User: Here are a target, a DUF1642 domain-containing protein from Enterococcus (possibly just one domain of it), and a 90-residue minibinder.

Target: MEERKFKCLKSFTSEGRYCLRDEIYTAYKISHGWKFVFENGEMNFTSNLFERTLEDWNTVIEEVAE

Starting binder: MSLEEKIQEIMSNAKKELAERKARGWRKIVKRTKKKLRKLIYEETGITEIDIIVPVPGLLDEVSGELHVVFNWIISFGGQIHYFILRIPQ

Predicted structure:
């Protein structure tokens, strides 16, 4: 139900999954964390790991309204 | 094997090494792994401007109650950015 949206600022991979520059990606709230959906798959994070990961992704991903 | 597959193999081996030691002595493992990555990337592409950033690892609780030490890796070269998230169970 709860969603967070992110704009990809630079194309990148994470564990072989990828995001493309200028595309919008969505993370969905799940039981105890977030599911981030890439172009070619998804990855589950605990909430704490997700926030740390977003910090590490600060040059490639920007959270956007909606 | 492609360069990406060779990088993934190096990272998989680093994960196994970290897991075997439950992340004890991780600084030496990280240092050696960075060296292997730089050598591989240079040999395959000629690129010398290679950034490999590994923030200080943290402990994370899982819902199942398992503790993990997490190593985030950021590997940047030739306009490419590759992330690896190595989750090491304790």
């Amino acid at each position: 139900m709860e969603e967070r949206k992110f704009k990809c600022l630079k194309s990148f991979t994470s564990e072989g999954r990828y995001c493309l520059r200028d595309e919008i990606y969505t993370a969905y709230k799940i039981s105890h964390g977030w599911k981030f959906v890439f172009e070619n798959g998804e990855m589950n994070f605990t909430s704490n790991l997700f926030e740390r990961t977003l910090e590490d992704w600060n040059t490639v991903i920007e959270e956007v309204a909606e | 094997m492609s360069l990406e597959e060779k990088i993934q193999e190096i990272m998989s081996n680093a994960k196994k090494e970290l897991a075997e030691r439950k992340a004890r002595g991780w600084r030496k493992i990280v240092k050696r792994t960075k060296k292997k990555l730089r050598k591989l990337i240079y040999e395959e592409t000629g690129i010398t401007e290679i950034d490999i950033i590994v923030p200080v690892p943290g402990l994370l609780d899982e819902v199942s109650g398992e503790l993990h030490v997490v190593f985030n890796w950021i590997i940047s070269f030739g306009g490419q950015i590759h992330y690896f998230i190595l989750r090491i169970p304790q």

Where do they meet?

Model: The binder's third strand pairs with the backbone of target T13 and E15, while its I81, Y83 and I85 cover a hydrophobic patch that includes target F12, F45, W57 and V60. Its first two strands meet a target helix bearing L49, R52 and D56. All structures and binding outcomes here come from computation, not experiment.

User: Call the best design so far the parent. What happens with P to L at position 55 and E to D at position 62 of the binder?

Model: Predicted binding is weaker, so the parent stays. Binder P55 only grazes target R52 and D56, as E62 does target T46. The variant cannot be placed reliably, and such light contacts don't explain why.

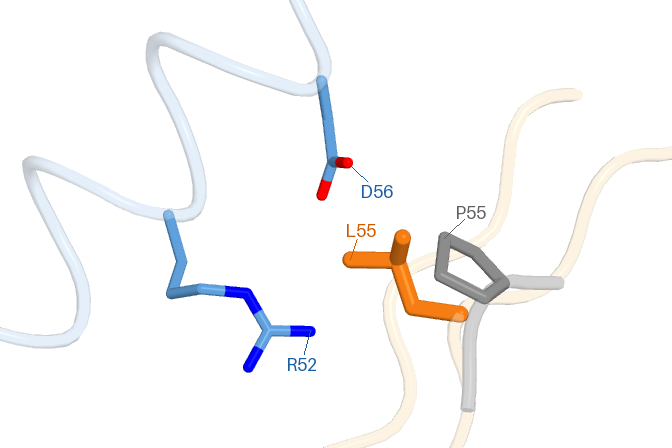
P to L at position 55, overlaid on the parent's pose, with the old side chain gray, the new one orange and target R52 and D56 blue. The close-ups each come from a single predicted structure, whose polar contacts are dashed; the discussion ignores those that don't recur across predictions.

User: What about L to Y at position 60 with R to E at position 87?

Model: The pair is expected to reduce affinity. In the parent, L60 rests on target L49, and R87 hydrogen-bonds to the backbone of target N44. Added bulk or the reversed charge could disturb these contacts, but the variant's pose is uncertain.

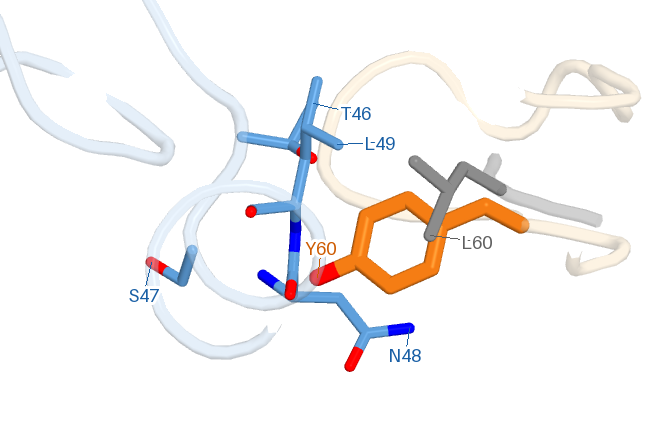
L to Y at position 60, overlaid on the parent's pose near target N48 and L49.

User: And Y to L at position 83 with R to Q at position 87?

Model: Predicted binding is much stronger, and this becomes the parent. Binder L83 keeps tyrosine's packing on target F12, W57 and V60 and its pairing with T13, trading a backbone bond to E15 for one to S14. Binder Q87 gives up target N44 and lies against L49.

Elsewhere, binder P55 gains contact with target D56, and binder N72 with target T53 and W57, while binder H82 and I85 lose hydrogen bonds. The smaller leucine may let the sheet settle against the helix, though neither substitution can be credited alone.

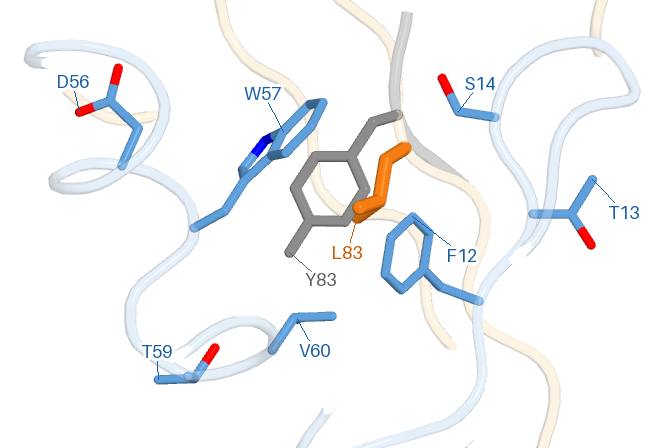
Y to L at position 83, among target F12, T13, S14, W57 and V60.

User: How does E to D at position 62 with V to P at position 63 fare?

Model: It is expected to reduce affinity greatly. In the parent's loop, E62 hydrogen-bonds to target T46 and V63 touches target H32. A shorter acid and a rigid proline might spoil both contacts, though no dependable pose emerges.

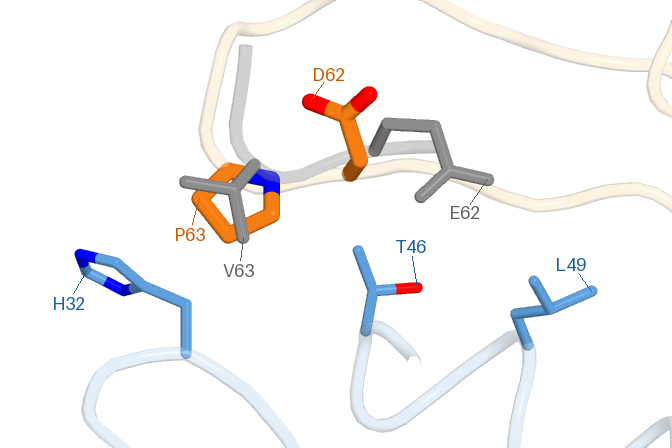
E to D at position 62 and V to P at position 63, overlaid on the parent's pose near target H32 and T46.

User: What does L to N at position 60 do?

Model: Predicted binding is much weaker. The parent's L60, on the first strand, nestles against target N48, L49 and R52. The variant has no clear placement; polar asparagine probably replaces that hydrophobic packing poorly.

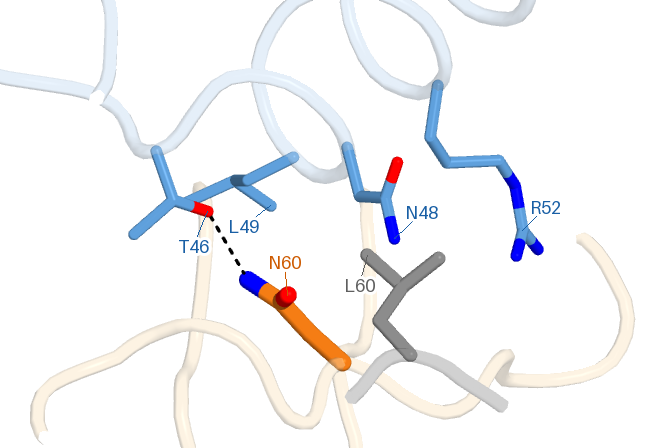
L to N at position 60, near target N48, L49 and R52.

User: And P to F at position 55 with E to S at position 62?

Model: This is expected to enhance affinity, and both substitutions carry forward. Binder F55 lies against target D56, as proline did. Binder S62 loses the hydrogen bond to target T46, and binder N72 slips off target W57. The contacts don't explain the gain, though a broad ring may cover the helix better.

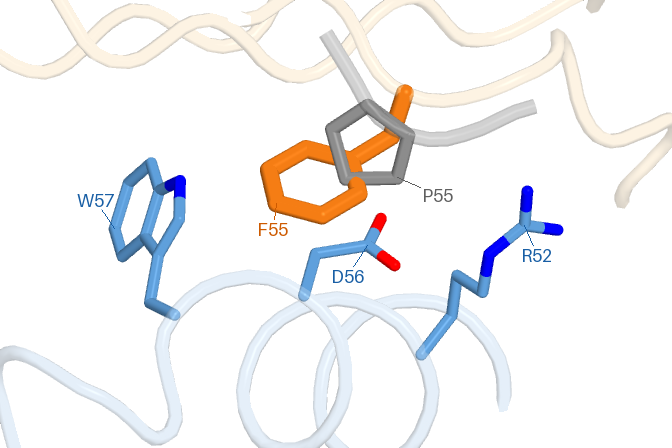
P to F at position 55, near target R52, D56 and W57.

User: What about L to W at position 60 with I to N at position 85?

Model: Predicted binding is far weaker. Binder W60 touches target N48 and R52 but leaves L49, while binder N85 keeps target W57 and loses F45 and L49. That lost hydrophobic cover plausibly outweighs new packing by binder N72 and Q87.

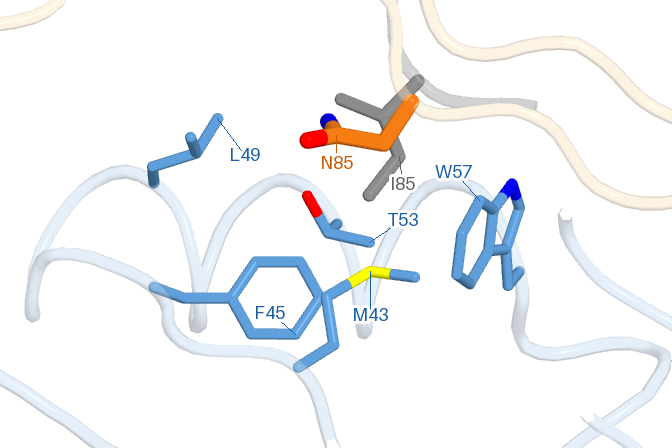
I to N at position 85, near target F45, L49 and W57.

User: And I to L at position 85 alone?

Model: It is expected to reduce affinity. Leucine still reaches target F45 and W57 but misses L49, and binder N72 shifts its hydrogen bond from target T53 to W57. Since the two side chains are similarly hydrophobic, isoleucine's branching seems to fit better.

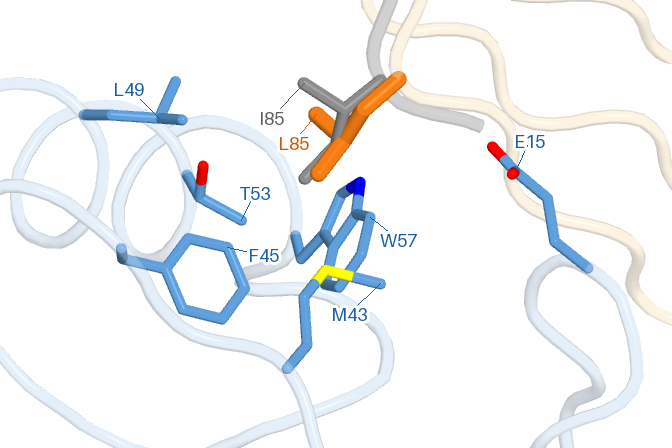
I to L at position 85, near target F45, L49, T53 and W57.

User: What follows from F to V at position 55?

Model: Much weaker binding is predicted. Valine still meets target D56, so the partner is unchanged. Its short, branched side chain may cover less surface than the ring.

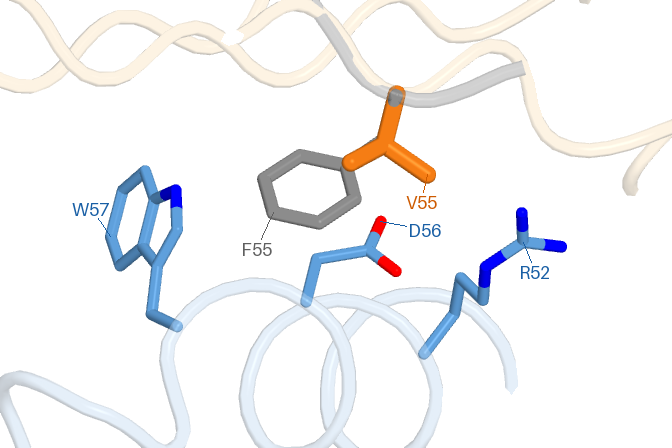
F to V at position 55, near target R52, D56 and W57.

User: And F to N at position 55?

Model: Predicted binding is weaker. Asparagine also contacts target D56. It costs less than valine does, which suggests that shape, perhaps a flat group, matters beyond hydrophobicity.

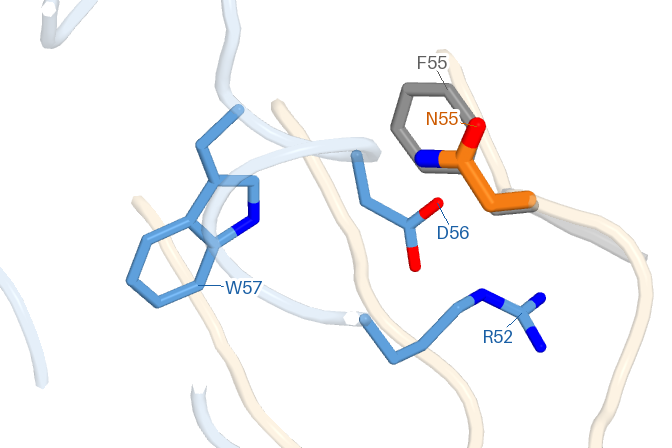
F to N at position 55, beside target R52, D56 and W57.

User: How about F to Y at both positions 55 and 84?

Model: Together they are expected to reduce affinity. Binder Y55 keeps its packing on target D56 and adds a hydrogen bond to that residue's backbone, while binder Y84 stays against target E15. The contacts show no loss, but taking either hydroxyl out of water could cost more than the bond returns.

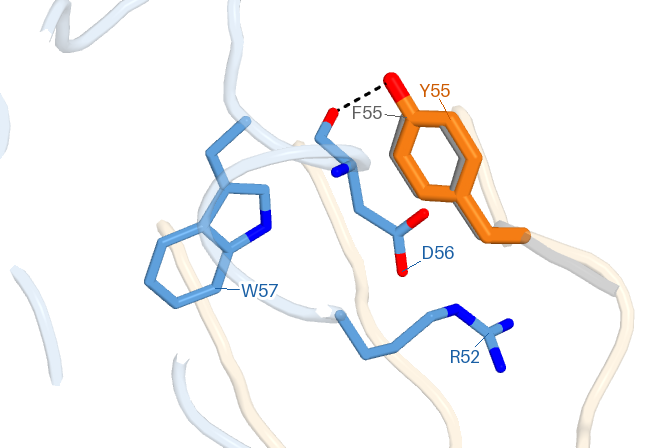
F to Y at position 55, near target R52, D56 and W57.

User: What about E to D at position 4 with L to K at position 60?

Model: Predicted binding is weaker. In the binder's first helix, position 4 loses its faint contact with target T13 and G16. Binder K60 merely brushes target N48, where leucine rested on L49 and R52. Repulsion from target R52 may contribute.

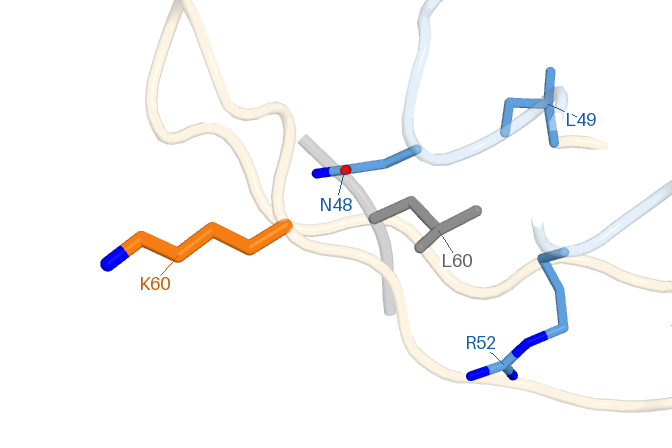
L to K at position 60, near target N48, L49 and R52.

User: And F to H at position 84?

Model: This is expected to reduce affinity sharply. The parent's F84 lies along target E15, and the variant finds no reliable pose. A smaller, more polar ring may support the pairing strand less well.

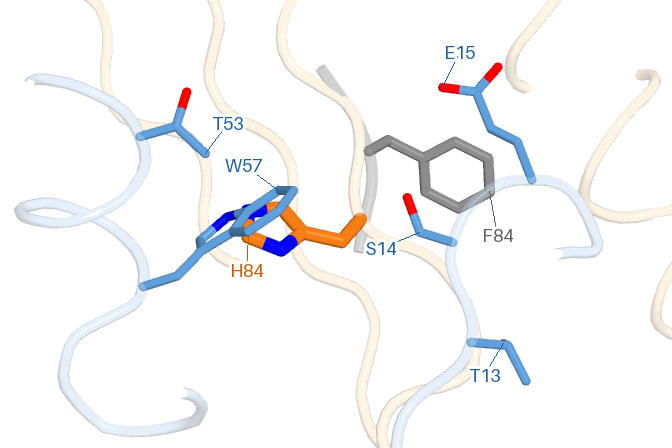
F to H at position 84, overlaid on the parent's pose near target T13, S14 and E15.

User: What happens with G to D at position 58 and L to H at position 83?

Model: Predicted binding is far weaker. The parent's G58 skims target R52, and its L83 sits against target F12 and W57. Histidine may be too polar for that patch, but the pose is uncertain and the aspartate could also be responsible.

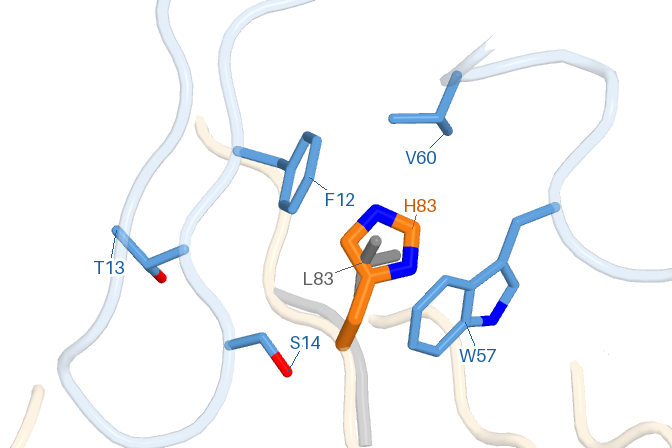
L to H at position 83, overlaid on the parent's pose near target F12 and W57.

User: And L to F at position 83 by itself?

Model: It is expected to reduce affinity greatly. Leucine fits against target F12 and W57 while its backbone bonds to T13 and S14; phenylalanine yields no trustworthy placement. A ring may fit awkwardly here, consistent with the earlier gain when tyrosine was among the residues replaced.

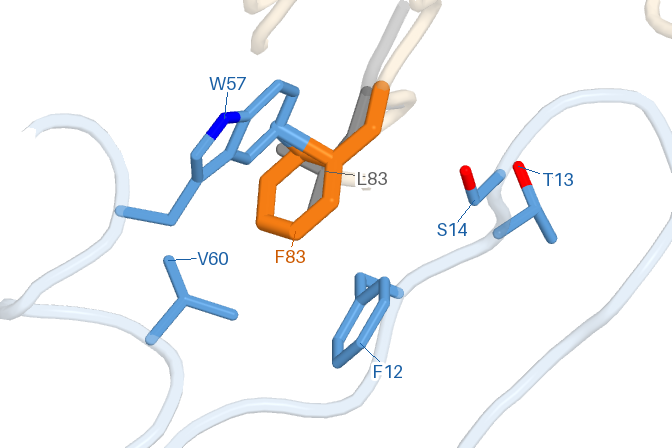
L to F at position 83, near target F12, W57 and V60.

User: What if L to F at position 83 comes with F to L at position 84?

Model: Predicted binding is again much weaker. The parent's L83 meets target F12 and W57, and its F84 meets target E15, but the variant's pose is unresolved. Strand neighbours point opposite ways, so swapping them probably preserves neither fit.

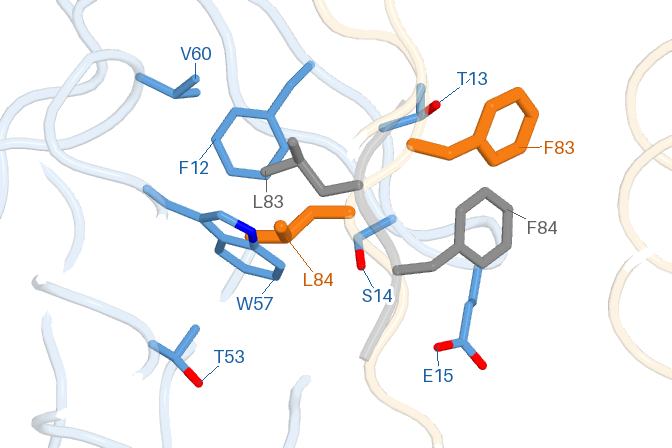
L to F at position 83 and F to L at position 84, overlaid on the parent's pose near target F12, E15 and W57.

User: How does V to F at position 70 with I to M at position 81 fare?

Model: The pair is expected to reduce affinity greatly. On the second strand, binder F70 keeps valine's contact with target L49 and also reaches R52, which binder L60 no longer touches. Binder M81 retains target K10, F12 and the pairing with T13, and adds V60. The ring may crowd binder L60, or flexible methionine may steady the strand less well, but the contacts don't settle the cause.

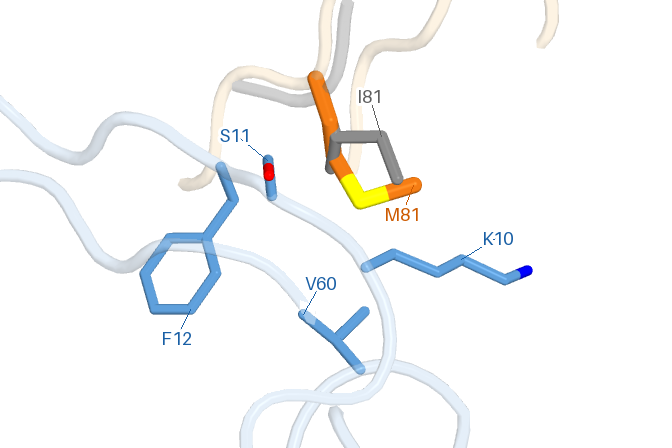
I to M at position 81, near target K10, F12 and V60.

User: And V to L at position 56 with L to F at position 83?

Model: Far weaker binding is predicted. The parent's V56 bonds through its backbone to target R52, and the variant cannot be positioned with confidence. Binder F83 alone does similar damage, so the effect of L56 is unclear.

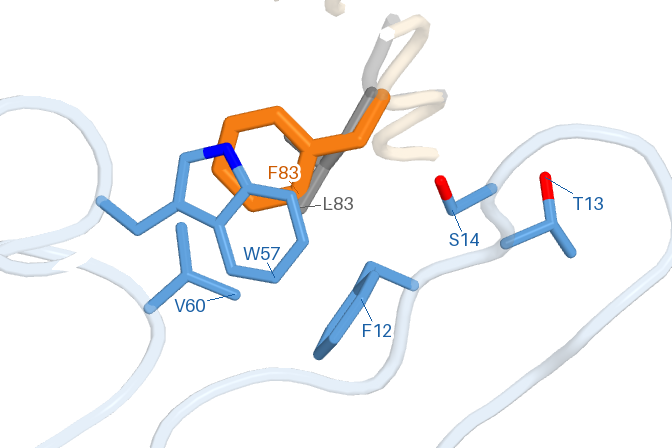
L to F at position 83, near target F12, T13, S14, W57 and V60.

User: What does P to Y at position 57 do?

Model: It is expected to enhance affinity, and the variant becomes the parent. Proline, on the first strand, only grazes target R52, whereas tyrosine lies against it and hydrogen-bonds to target D56. A ring tipped with a hydroxyl seems well suited to this neighbouring arginine and aspartate.

Nearby contacts shift too. Binder L59 now meets target N48 and L49, and binder N72 bonds to target W57, while binder L60 leaves target L49 and R52 and binder V56 loses its backbone bond.

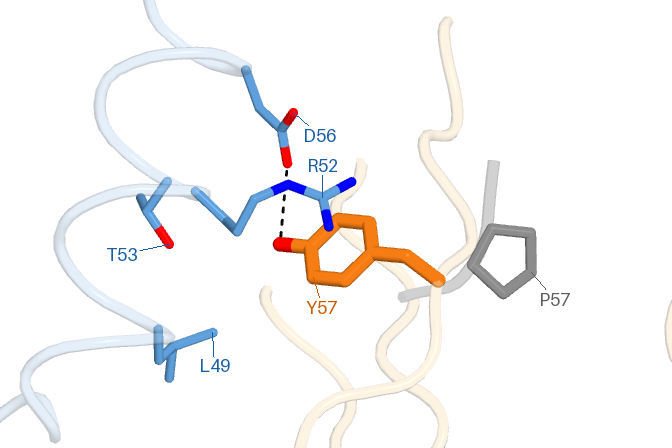
P to Y at position 57, near target L49, R52, T53 and D56.

User: Which design is best overall?

Model: The current parent, whose predicted binding is much stronger than the starting binder's and whose interface is modelled with confidence. It carries P to F at position 55, P to Y at position 57, E to S at position 62, Y to L at position 83 and R to Q at position 87.

Final binder: MSLEEKIQEIMSNAKKELAERKARGWRKIVKRTKKKLRKLIYEETGITEIDIIVFVYGLLDSVSGELHVVFNWIISFGGQIHLFILQIPQ

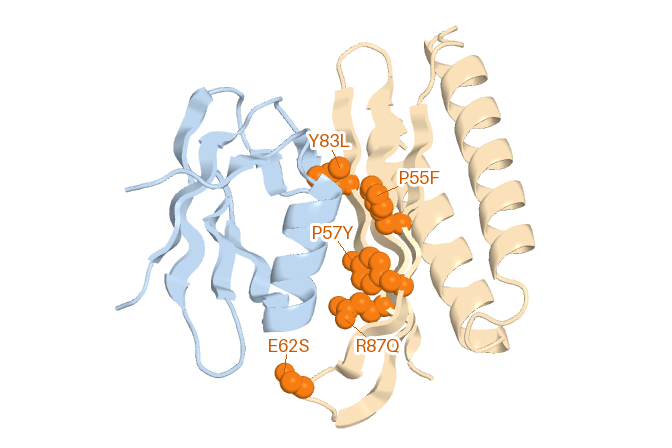
The whole final complex, with the target pale blue, the binder pale orange and the side chains that differ from the start as orange spheres.

User: So what does this target want from a binder?

Model: The predictions favor a strand that pairs with target T13 and presents branched aliphatic side chains: binder I81 against target F12 and V60, L83 against target F12 and W57, and I85 against target F45, L49 and W57. On that strand's other face, they prefer phenylalanine at position 84, beside target E15.

Along the target helix, they favor aromatic rings, with binder F55 on target D56 and binder Y57 spanning target R52 and D56. Binder N72 supplies hydrogen bonds to target D56 and W57, while binder L59, V70 and Q87 cover target L49.

They disfavor a ring at position 83, histidine at 84, even leucine at 85, and valine or asparagine at 55. Every variant replacing binder L60 also has weaker predicted binding, although all of those precede Y57 and the shift in that strand's contacts.